# Fitting an antibody to Gene 81 protein

The surface this antibody Fv covers on Gene 81 protein runs from a pair of helical stretches, across their adjoining loops, to strands bearing tryptophans. It offers backbone groups for hydrogen bonding, nonpolar side chains and scattered charges.

Target sequence: MTTAFMTTDEVAQLRASDCMSCAGVDCTVADSGPVLEEFYQTTPRYNYQGGVTGKFWAKVHEVVDILNSSNEWPFEPLEVSRDRKTLWDGHHRSNAAILAGCDKPIPVEEW

Starting heavy and light variable domains: VH: QVQLVQSGAEVKKPGSSVKVSCKASGGTFNEPAIHWVRQAPGQGLEWIGRIQPFNGNTNYNQKFKGRATITADKSTSTAYMELSSLRSEDTAVYYCARGDKKHKFGLDYWGQGTLVTVSS VL: QIQLTQSPSSLSASVGDRVTITCSASSSVSAMYWYQQKPGKAPKAWIYYDSRLASGVPSRFSGSGSGTDYTLTISSLQPEDFATYYCQQFYNNLYTFGGGTKVEIK

Modelled complex:
Amino acid sequence: MTTAFMTTDEVAQLRASDCMSCAGVDCTVADSGPVLEEFYQTTPRYNYQGGVTGKFWAKVHEVVDILNSSNEWPFEPLEVSRDRKTLWDGHHRSNAAILAGCDKPIPVEEW
Amino acid sequence: QVQLVQSGAEVKKPGSSVKVSCKASGGTFNEPAIHWVRQAPGQGLEWIGRIQPFNGNTNYNQKFKGRATITADKSTSTAYMELSSLRSEDTAVYYCARGDKKHKFGLDYWGQGTLVTVSS
Amino acid sequence: QIQLTQSPSSLSASVGDRVTITCSASSSVSAMYWYQQKPGKAPKAWIYYDSRLASGVPSRFSGSGSGTDYTLTISSLQPEDFATYYCQQFYNNLYTFGGGTKVEIK
Repeated sequence: MTTAFMTTDEVAQLRASDCMSCAGVDCTVADSGPVLEEFYQTTPRYNYQGGVTGKFWAKVHEVVDILNSSNEWPFEPLEVSRDRKTLWDGHHRSNAAILAGCDKPIPVEEW
Repeated sequence: QVQLVQSGAEVKKPGSSVKVSCKASGGTFNEPAIHWVRQAPGQGLEWIGRIQPFNGNTNYNQKFKGRATITADKSTSTAYMELSSLRSEDTAVYYCARGDKKHKFGLDYWGQGTLVTVSS
Repeated sequence: QIQLTQSPSSLSASVGDRVTITCSASSSVSAMYWYQQKPGKAPKAWIYYDSRLASGVPSRFSGSGSGTDYTLTISSLQPEDFATYYCQQFYNNLYTFGGGTKVEIK
């Protein structure tokens, strides 16, 4: 398994698979936050226990705090498609990178 | 555990409509999308469309646009697929299917299938 | 809409043989999914994301590919692997299945 890197701008342009799978909305990661926030607020499982605060942005801000307290990327790699066009996993982390203006290289795992 | 239970077999005349139901349990009805896939006797799988129960958004295979209507009822955790203007080539087993959120666009869970027979 | 062409449409092989099934997309896709279906049963999810095996799938199965060309391989065919295998892709909120490959055991 070879770790590759993307910039925040490159990550922002990925297609957001959670938007497509959860909401039927085809949008970029940059545009995904409002879609995922609405989904989280209207889906009881995400408004409930288990470390999820029930809102997408609340979790994103927790991730921003961790990111800003770290010299290097402190999370697991984002998971992206082999063609680097679609984000499979890491919608909170990628939105946090955008909000924070992250200039660190973002590790990605392609699959 | 996620389960999808479909309505029973139907026999229909050409030109009529059929509405097949799919009751989902064991997960959150709002996620993931519920899909409809059919299989004519001796033939392959053919995707009809999907609905996102959370917001009602639908997407259809162009072949079925204008004839297929997919709906969902959150209060009963049930999705429906209605196919109108039936023809003999619409004879098939109709499946509902649902993914797991971690697998995105894979269809992890399948209903038992509903045989729809269109005969004159 | 993207078309998926599976090859071969059917094949016969002996227990222990290596079997390879191909799925070609009419244009590049981000991921390929595979299903196993036995007669009279609903399909079962078999391979996710080109190469990740579903739970309970034996390690003799593997998937590979990218872009337009994808394969499912059975390294040592077993009698229980008799089934039809389908590829499936997702693009622009639309799903497409391949025509299927029927695997028969001699």

Nothing here is measured in a lab: every structure is computed, and each effect is judged from the predicted interface. Numbering is sequential along each chain, with no antibody scheme. Binder residues are marked heavy or light, and unmarked residues belong to the target. Each trial starts from the current lead, and its substitutions are kept only if predicted binding improves.

## Around M20 and the helices

Problem: Light N93, in CDR-L3, hydrogen-bonds to the backbone of target G24. What does light N93L do?

Solution: It is predicted to strengthen binding and becomes the current lead. Leucine rests against M20, G24 and D26, suggesting that nonpolar contact is worth more here than the hydrogen bond.

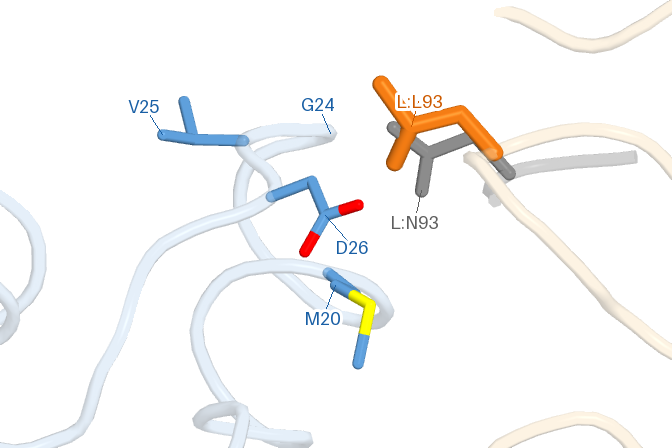
Light N93L, with the old side chain gray, the new one orange, and target M20, G24, V25 and D26 blue. The close-ups each come from a single predicted structure, whose polar contacts are dashed; only those that persist from model to model count as bonds in the text.

Problem: Heavy N55 hydrogen-bonds to the A23 backbone, heavy D100 has no consistent partner, and light V29 grazes D83. How do heavy N55D, heavy D100T and light V29S fare?

Solution: Predicted binding is greatly reduced. The binder shifts, losing the A23 bond and those from light S30 to D83 and T86. Aspartate's inability to donate a hydrogen bond may contribute.

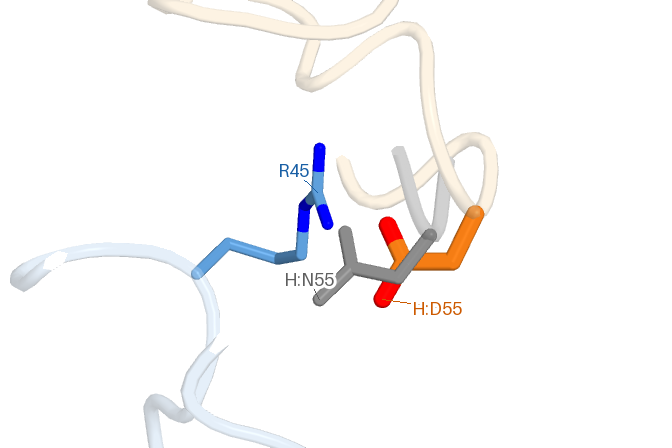
Heavy N55D near target R45, with the old binder laid onto the new pose.

Problem: Heavy N30 hydrogen-bonds to T43 and the T42 backbone, heavy R50 bonds to the M20 backbone, and light N92 brushes D26. What follows from heavy N30T, heavy R50S and light N92H?

Solution: Predicted binding is essentially unchanged. Those heavy-chain bonds disappear, while histidine bonds to D26 and heavy Q52 to the M20 backbone. Gains and losses may cancel.

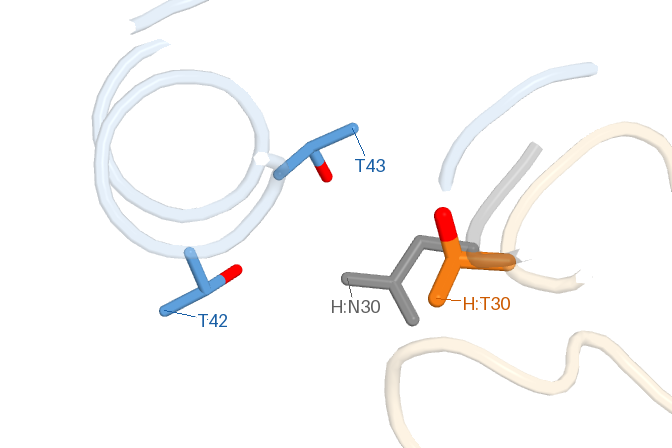
Heavy N30T beside target T42 and T43.

Problem: Heavy Q52 lies along S21 to G24, heavy K104 contacts S17 and W88 and forms a salt bridge with D18, and heavy F105 covers S17, M20, S21 and W88. What about heavy Q52V, heavy K104N and heavy F105T?

Solution: The variant is predicted to bind far more weakly and cannot be placed reliably. Removing a charge and an aromatic ring from CDR-H3 plausibly hurts, though no substitution is isolated.

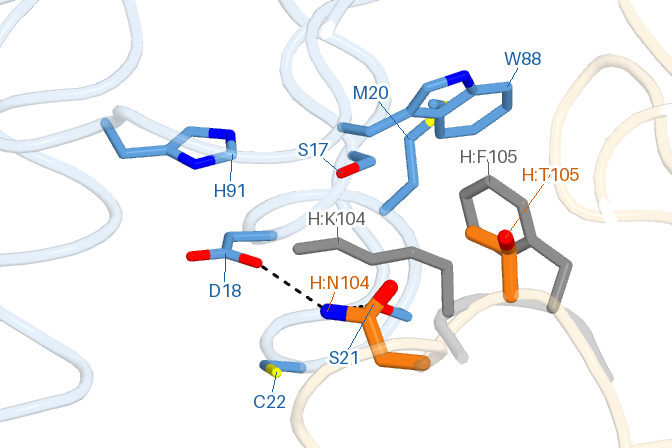
Heavy K104N and heavy F105T among target S17, D18, M20, S21 and W88.

## The T43 and D83 loops

Problem: Heavy Q52 hydrogen-bonds to the S21 backbone, while light S30 bonds to D83 and T86 and touches W88. What happens with heavy Q52N and light S30T?

Solution: The pair comes out ahead in the prediction and joins the current lead. Heavy N52 bonds to T43, which heavy P32 and heavy F54 now also touch. Light T30 loses the T86 bond but keeps the one to D83 and adds packing there. A closer fit at either loop could explain the gain.

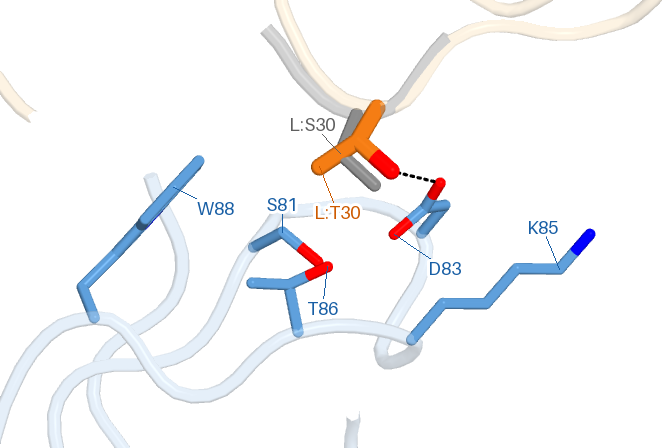
Light S30T with target D83, T86 and W88.

Problem: Heavy K101 forms a salt bridge with D18, light T30 contacts D83 and W88, and light R52 leans on W111. How does the design respond to heavy K101F, light T30N and light R52N?

Solution: These are predicted to weaken binding sharply. With no dependable pose, loss of the salt bridge and tryptophan contacts is only a possible explanation.

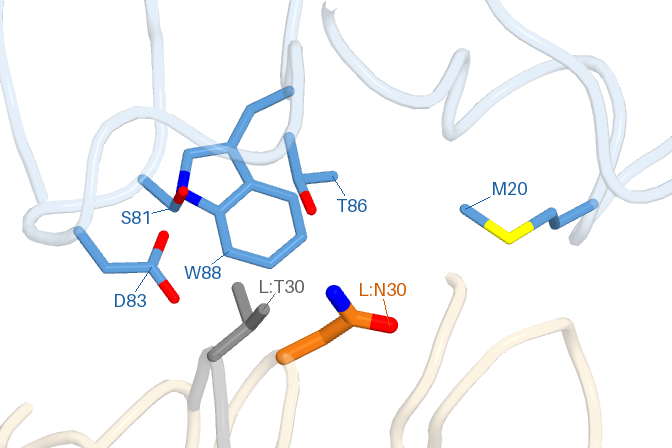
Light T30N near target D83, T86 and W88, with the variant laid onto the earlier pose.

Problem: Heavy N55 now hydrogen-bonds to T42, while salt bridges join heavy K101 to D18 and light D50 to R82. What do heavy N55H, heavy K101R and light D50E do?

Solution: Predicted binding is much reduced. All of those links survive, so the contacts explain little, although heavy N52 loses its bond to T43 and heavy N59 its bond to the G24 backbone.

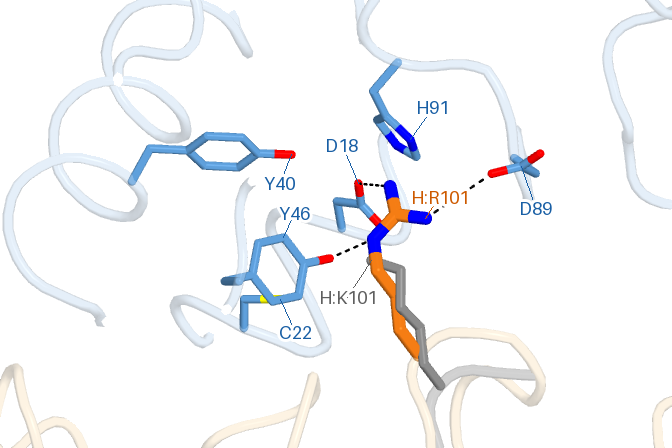
Heavy K101R with target D18, C22 and Y46.

Problem: Heavy F29 skims R45 and Y46, heavy F54 rests on T43 and P44, and light L93 meets M20, G24 and D26. How do heavy F29L, heavy F54Y and light L93Y compare?

Solution: They come out far behind in the prediction. Heavy Y54 keeps its partners, but neighbouring bonds to T42 and T43 vanish. Light Y93 retains only D26, so tyrosine may be too bulky for the spot beside M20.

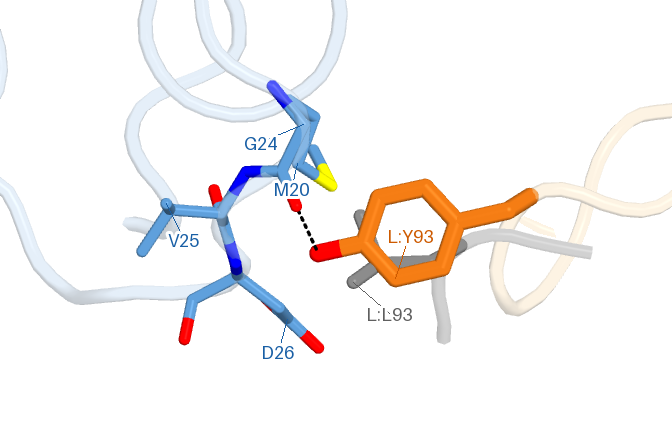
Light L93Y beside target M20, G24 and D26.

Problem: Light T30 bonds to D83 and touches W88, heavy N30 grazes Y46 and N47, and light N92 brushes D26. What comes of heavy N30D, light T30H and light N92K?

Solution: The design is predicted to bind much more weakly. The new side chains make only glancing contacts, and bonds to D83, T42 and G24 are lost. Histidine may fit poorly where the smaller threonine sits.

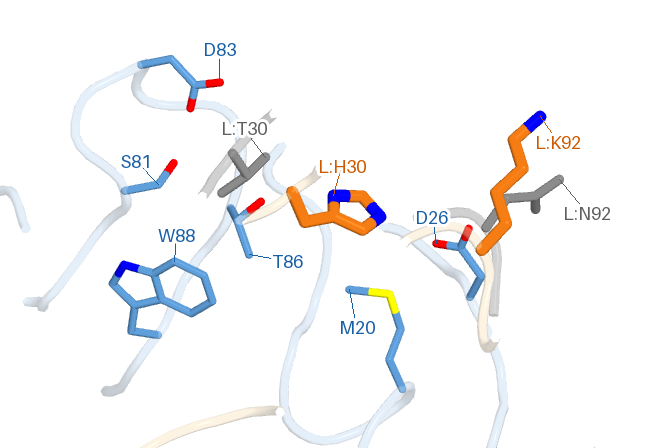
Light T30H and light N92K with target D26, D83, T86 and W88.

## The heavy loops along the helices

Problem: In CDR-H2, heavy F54 touches T43 and P44, heavy N55 bonds to T42, and heavy N57 just reaches A23. What is the effect of heavy F54Y, heavy N55D and heavy N57L?

Solution: Predicted binding drops steeply. The binder adopts a different pose, with tyrosine bonded to R45 and aspartate lacking a steady partner. Heavy N55D again accompanies a displaced binder, perhaps because negative charge is unwelcome near E38.

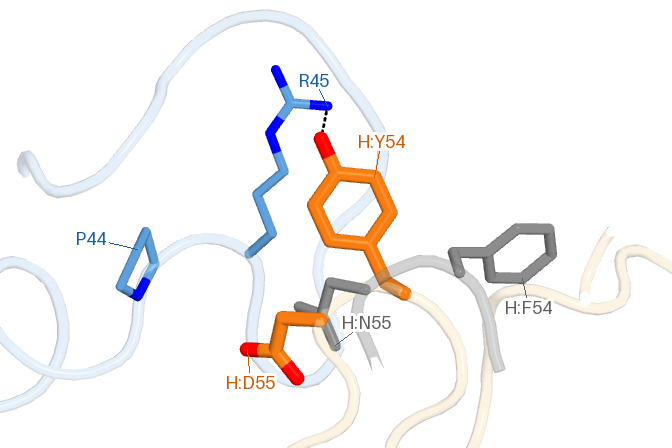
Heavy F54Y and heavy N55D near target P44 and R45, with the old binder laid onto the new pose.

Problem: Heavy P32 sits against F39 and T43, and heavy N52 bonds to T43. Where do heavy P32V and heavy N52F leave the design?

Solution: It comes out behind in the prediction. Phenylalanine lies along S21 to G24 in a shifted pose, while valine hardly reaches the target. The new packing apparently fails to repay lost bonds to T42, T43 and G24.

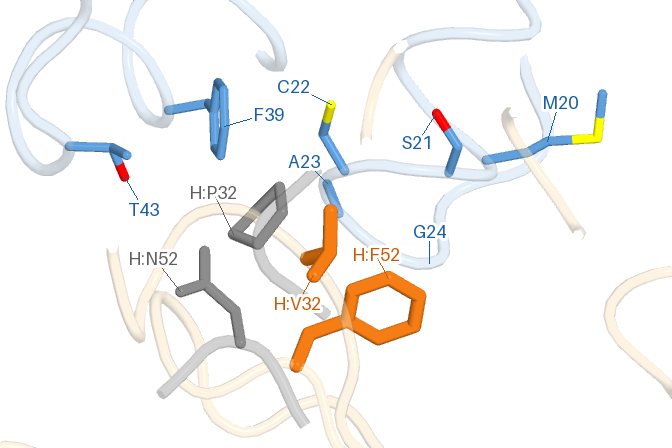
Heavy N52F and heavy P32V among target S21, A23, F39 and T43.

Problem: Heavy F29 only skims R45 and Y46, and heavy K101 pairs with D18. What about heavy F29W and heavy K101R?

Solution: Predicted binding is about the same. Tryptophan finds no steady partner, while arginine keeps the salt bridge and touches C22 and Y46. Either positive side chain seems acceptable, which casts suspicion on heavy N55H or light D50E in the earlier arginine trial.

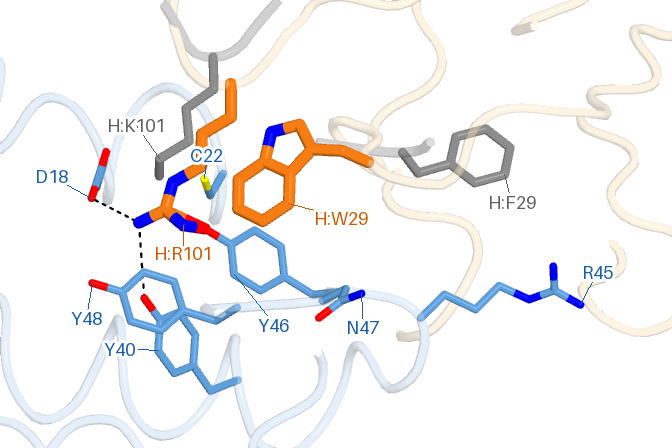
Heavy K101R and heavy F29W with target D18, C22, R45 and Y46.

## From M20 across to the tryptophans

Problem: Heavy F105 spans S17, M20, S21 and W88, heavy N55 bonds to T42, and heavy F29 grazes R45 and Y46. How do heavy F29K, heavy N55L and heavy F105L perform?

Solution: They are predicted to weaken binding. Heavy L105 holds M20 and S21 but loses S17 and W88, heavy L55 trades its hydrogen bond for packing, and lysine makes no lasting contact. Leucine may be too small to bridge helix and strand.

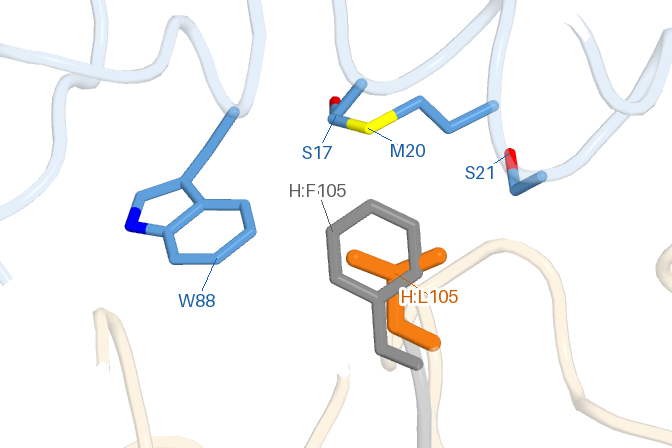
Heavy F105L with target S17, M20, S21 and W88.

Problem: Heavy N59 bonds to the G24 backbone, heavy F105 links the M20 helix to W88, and light N92 brushes D26. What happens with heavy N59Y, heavy F105Y and light N92T?

Solution: Predicted binding is severely reduced, and the binder's placement is uncertain. Either tyrosine could crowd its site, but there are no trustworthy contacts to check.

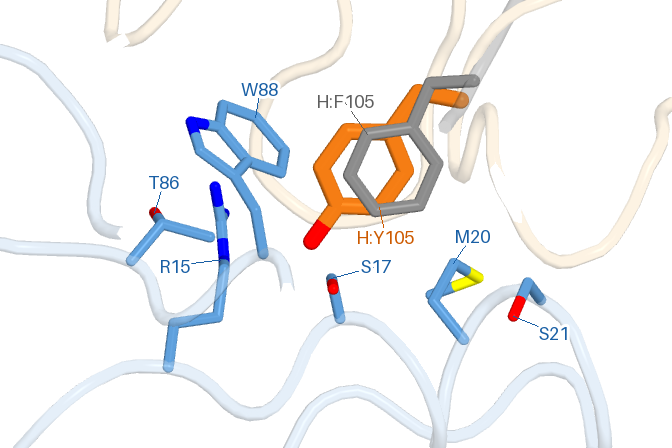
Heavy F105Y among target S17, M20, S21 and W88.

Problem: Heavy F105 lies against W88 and the M20 helix, and light R52 against W111. What do heavy F105G and light R52Y change?

Solution: The variant falls far behind in the prediction, and no convincing complex emerges. Glycine removes the whole side chain and probably leaves a gap, though the tyrosine may share responsibility.

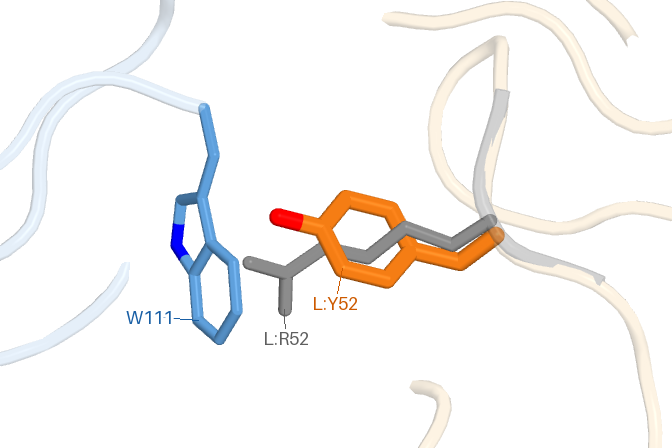
Light R52Y beside target W111, with the variant laid onto the earlier pose.

## The helical and strand flanks

Problem: Heavy F54 sets its ring against T43 and P44. What does heavy F54N do alone?

Solution: It is predicted to weaken binding greatly. Asparagine bonds to T43, but heavy P32 and heavy N52 lose that residue, and heavy N55 loses its bond to T42. The ring probably supplies packing and positions its neighbours too.

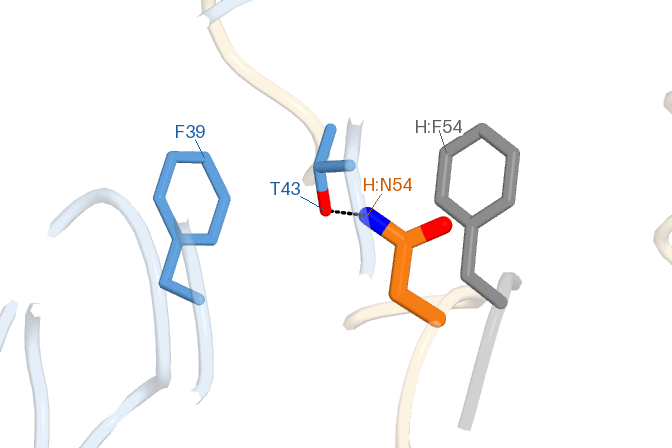
Heavy F54N near target F39 and T43, with the old binder laid onto the new pose.

Problem: Heavy A33 grazes S21, light Y49 rests on W88, and light N92 brushes D26. How do heavy A33P, light Y49V and light N92S fare?

Solution: This design is predicted to bind more tightly and becomes the current lead. Proline presses against S21, valine meets W111, and serine hydrogen-bonds to D26. The pose shifts, bringing heavy E31 onto C22 and F39 as heavy P32 leaves F39 and T43. Compact side chains may allow closer seating, but the credit cannot be divided.

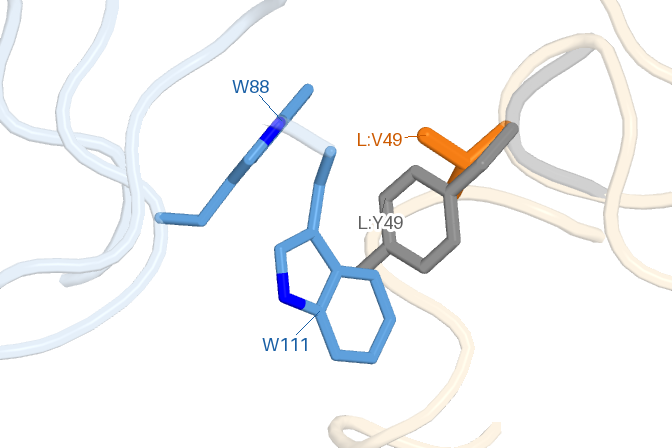
Light Y49V with target W88 and W111.

Problem: Heavy N55 and heavy N57 now both bond to the A23 backbone, and heavy K101 pairs with D18. What results from heavy N55L, heavy N57M and heavy K101E?

Solution: Predicted binding is greatly reduced. Leucine touches A23, E38, F39 and T42, methionine makes only faint contact, and glutamate turns to R45 and Y46. These contacts seem a poor exchange for the backbone bonds and the D18 salt bridge.

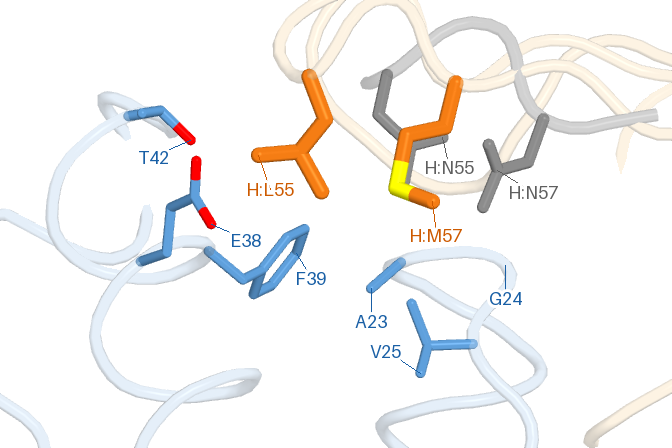
Heavy N55L and heavy N57M with target A23, G24, E38, F39 and T42.

## The whole interface

The best design carries heavy A33P, heavy Q52N, light S30T, light Y49V, light N92S and light N93L. It is predicted to bind far more tightly than the start, with a confidently modelled interface.

Final sequence: VH: QVQLVQSGAEVKKPGSSVKVSCKASGGTFNEPPIHWVRQAPGQGLEWIGRINPFNGNTNYNQKFKGRATITADKSTSTAYMELSSLRSEDTAVYYCARGDKKHKFGLDYWGQGTLVTVSS VL: QIQLTQSPSSLSASVGDRVTITCSASSSVTAMYWYQQKPGKAPKAWIYVDSRLASGVPSRFSGSGSGTDYTLTISSLQPEDFATYYCQQFYSLLYTFGGGTKVEIK

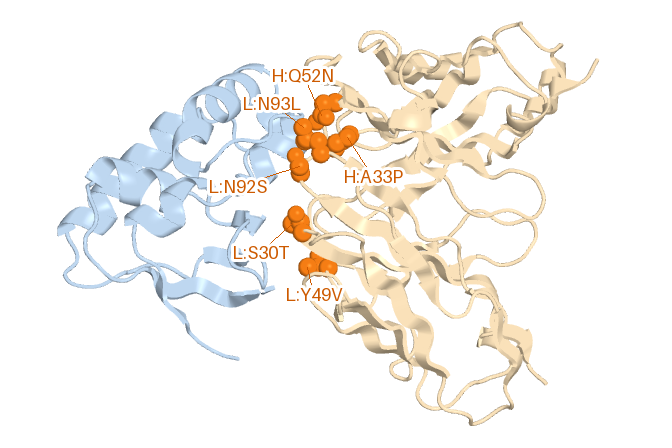
The final complex, with the target pale blue, the binder pale orange and side chains that differ from the start as orange spheres.

The predictions favor nonpolar cover over M20 and the tryptophans. Heavy F105 bridges the M20 helix and W88, light F90 and light L93 meet M20, light T30 touches W88, and light V49 and light R52 meet W111. On the other flank, heavy F54 covers A23, E38 and F39. The clearest evidence is for leucine at light 93 and phenylalanine at heavy 54, each compared alone with asparagine.

Around this packing, they favor small polar side chains: heavy N52, heavy N55 and heavy N57 for the backbone from M20 to A23, and light S92 for D26. Charges are best kept complementary, with lysine or arginine at heavy 101 facing D18, heavy K104 facing E79 and light D50 facing R82.

The predictions discourage losing the heavy F54 ring. They also argue against replacing heavy F105 or heavy N55, removing the positive charge at heavy 101, and putting rings at heavy 52, light 30 or light 93, although these warnings rest on combined substitutions and are less certain.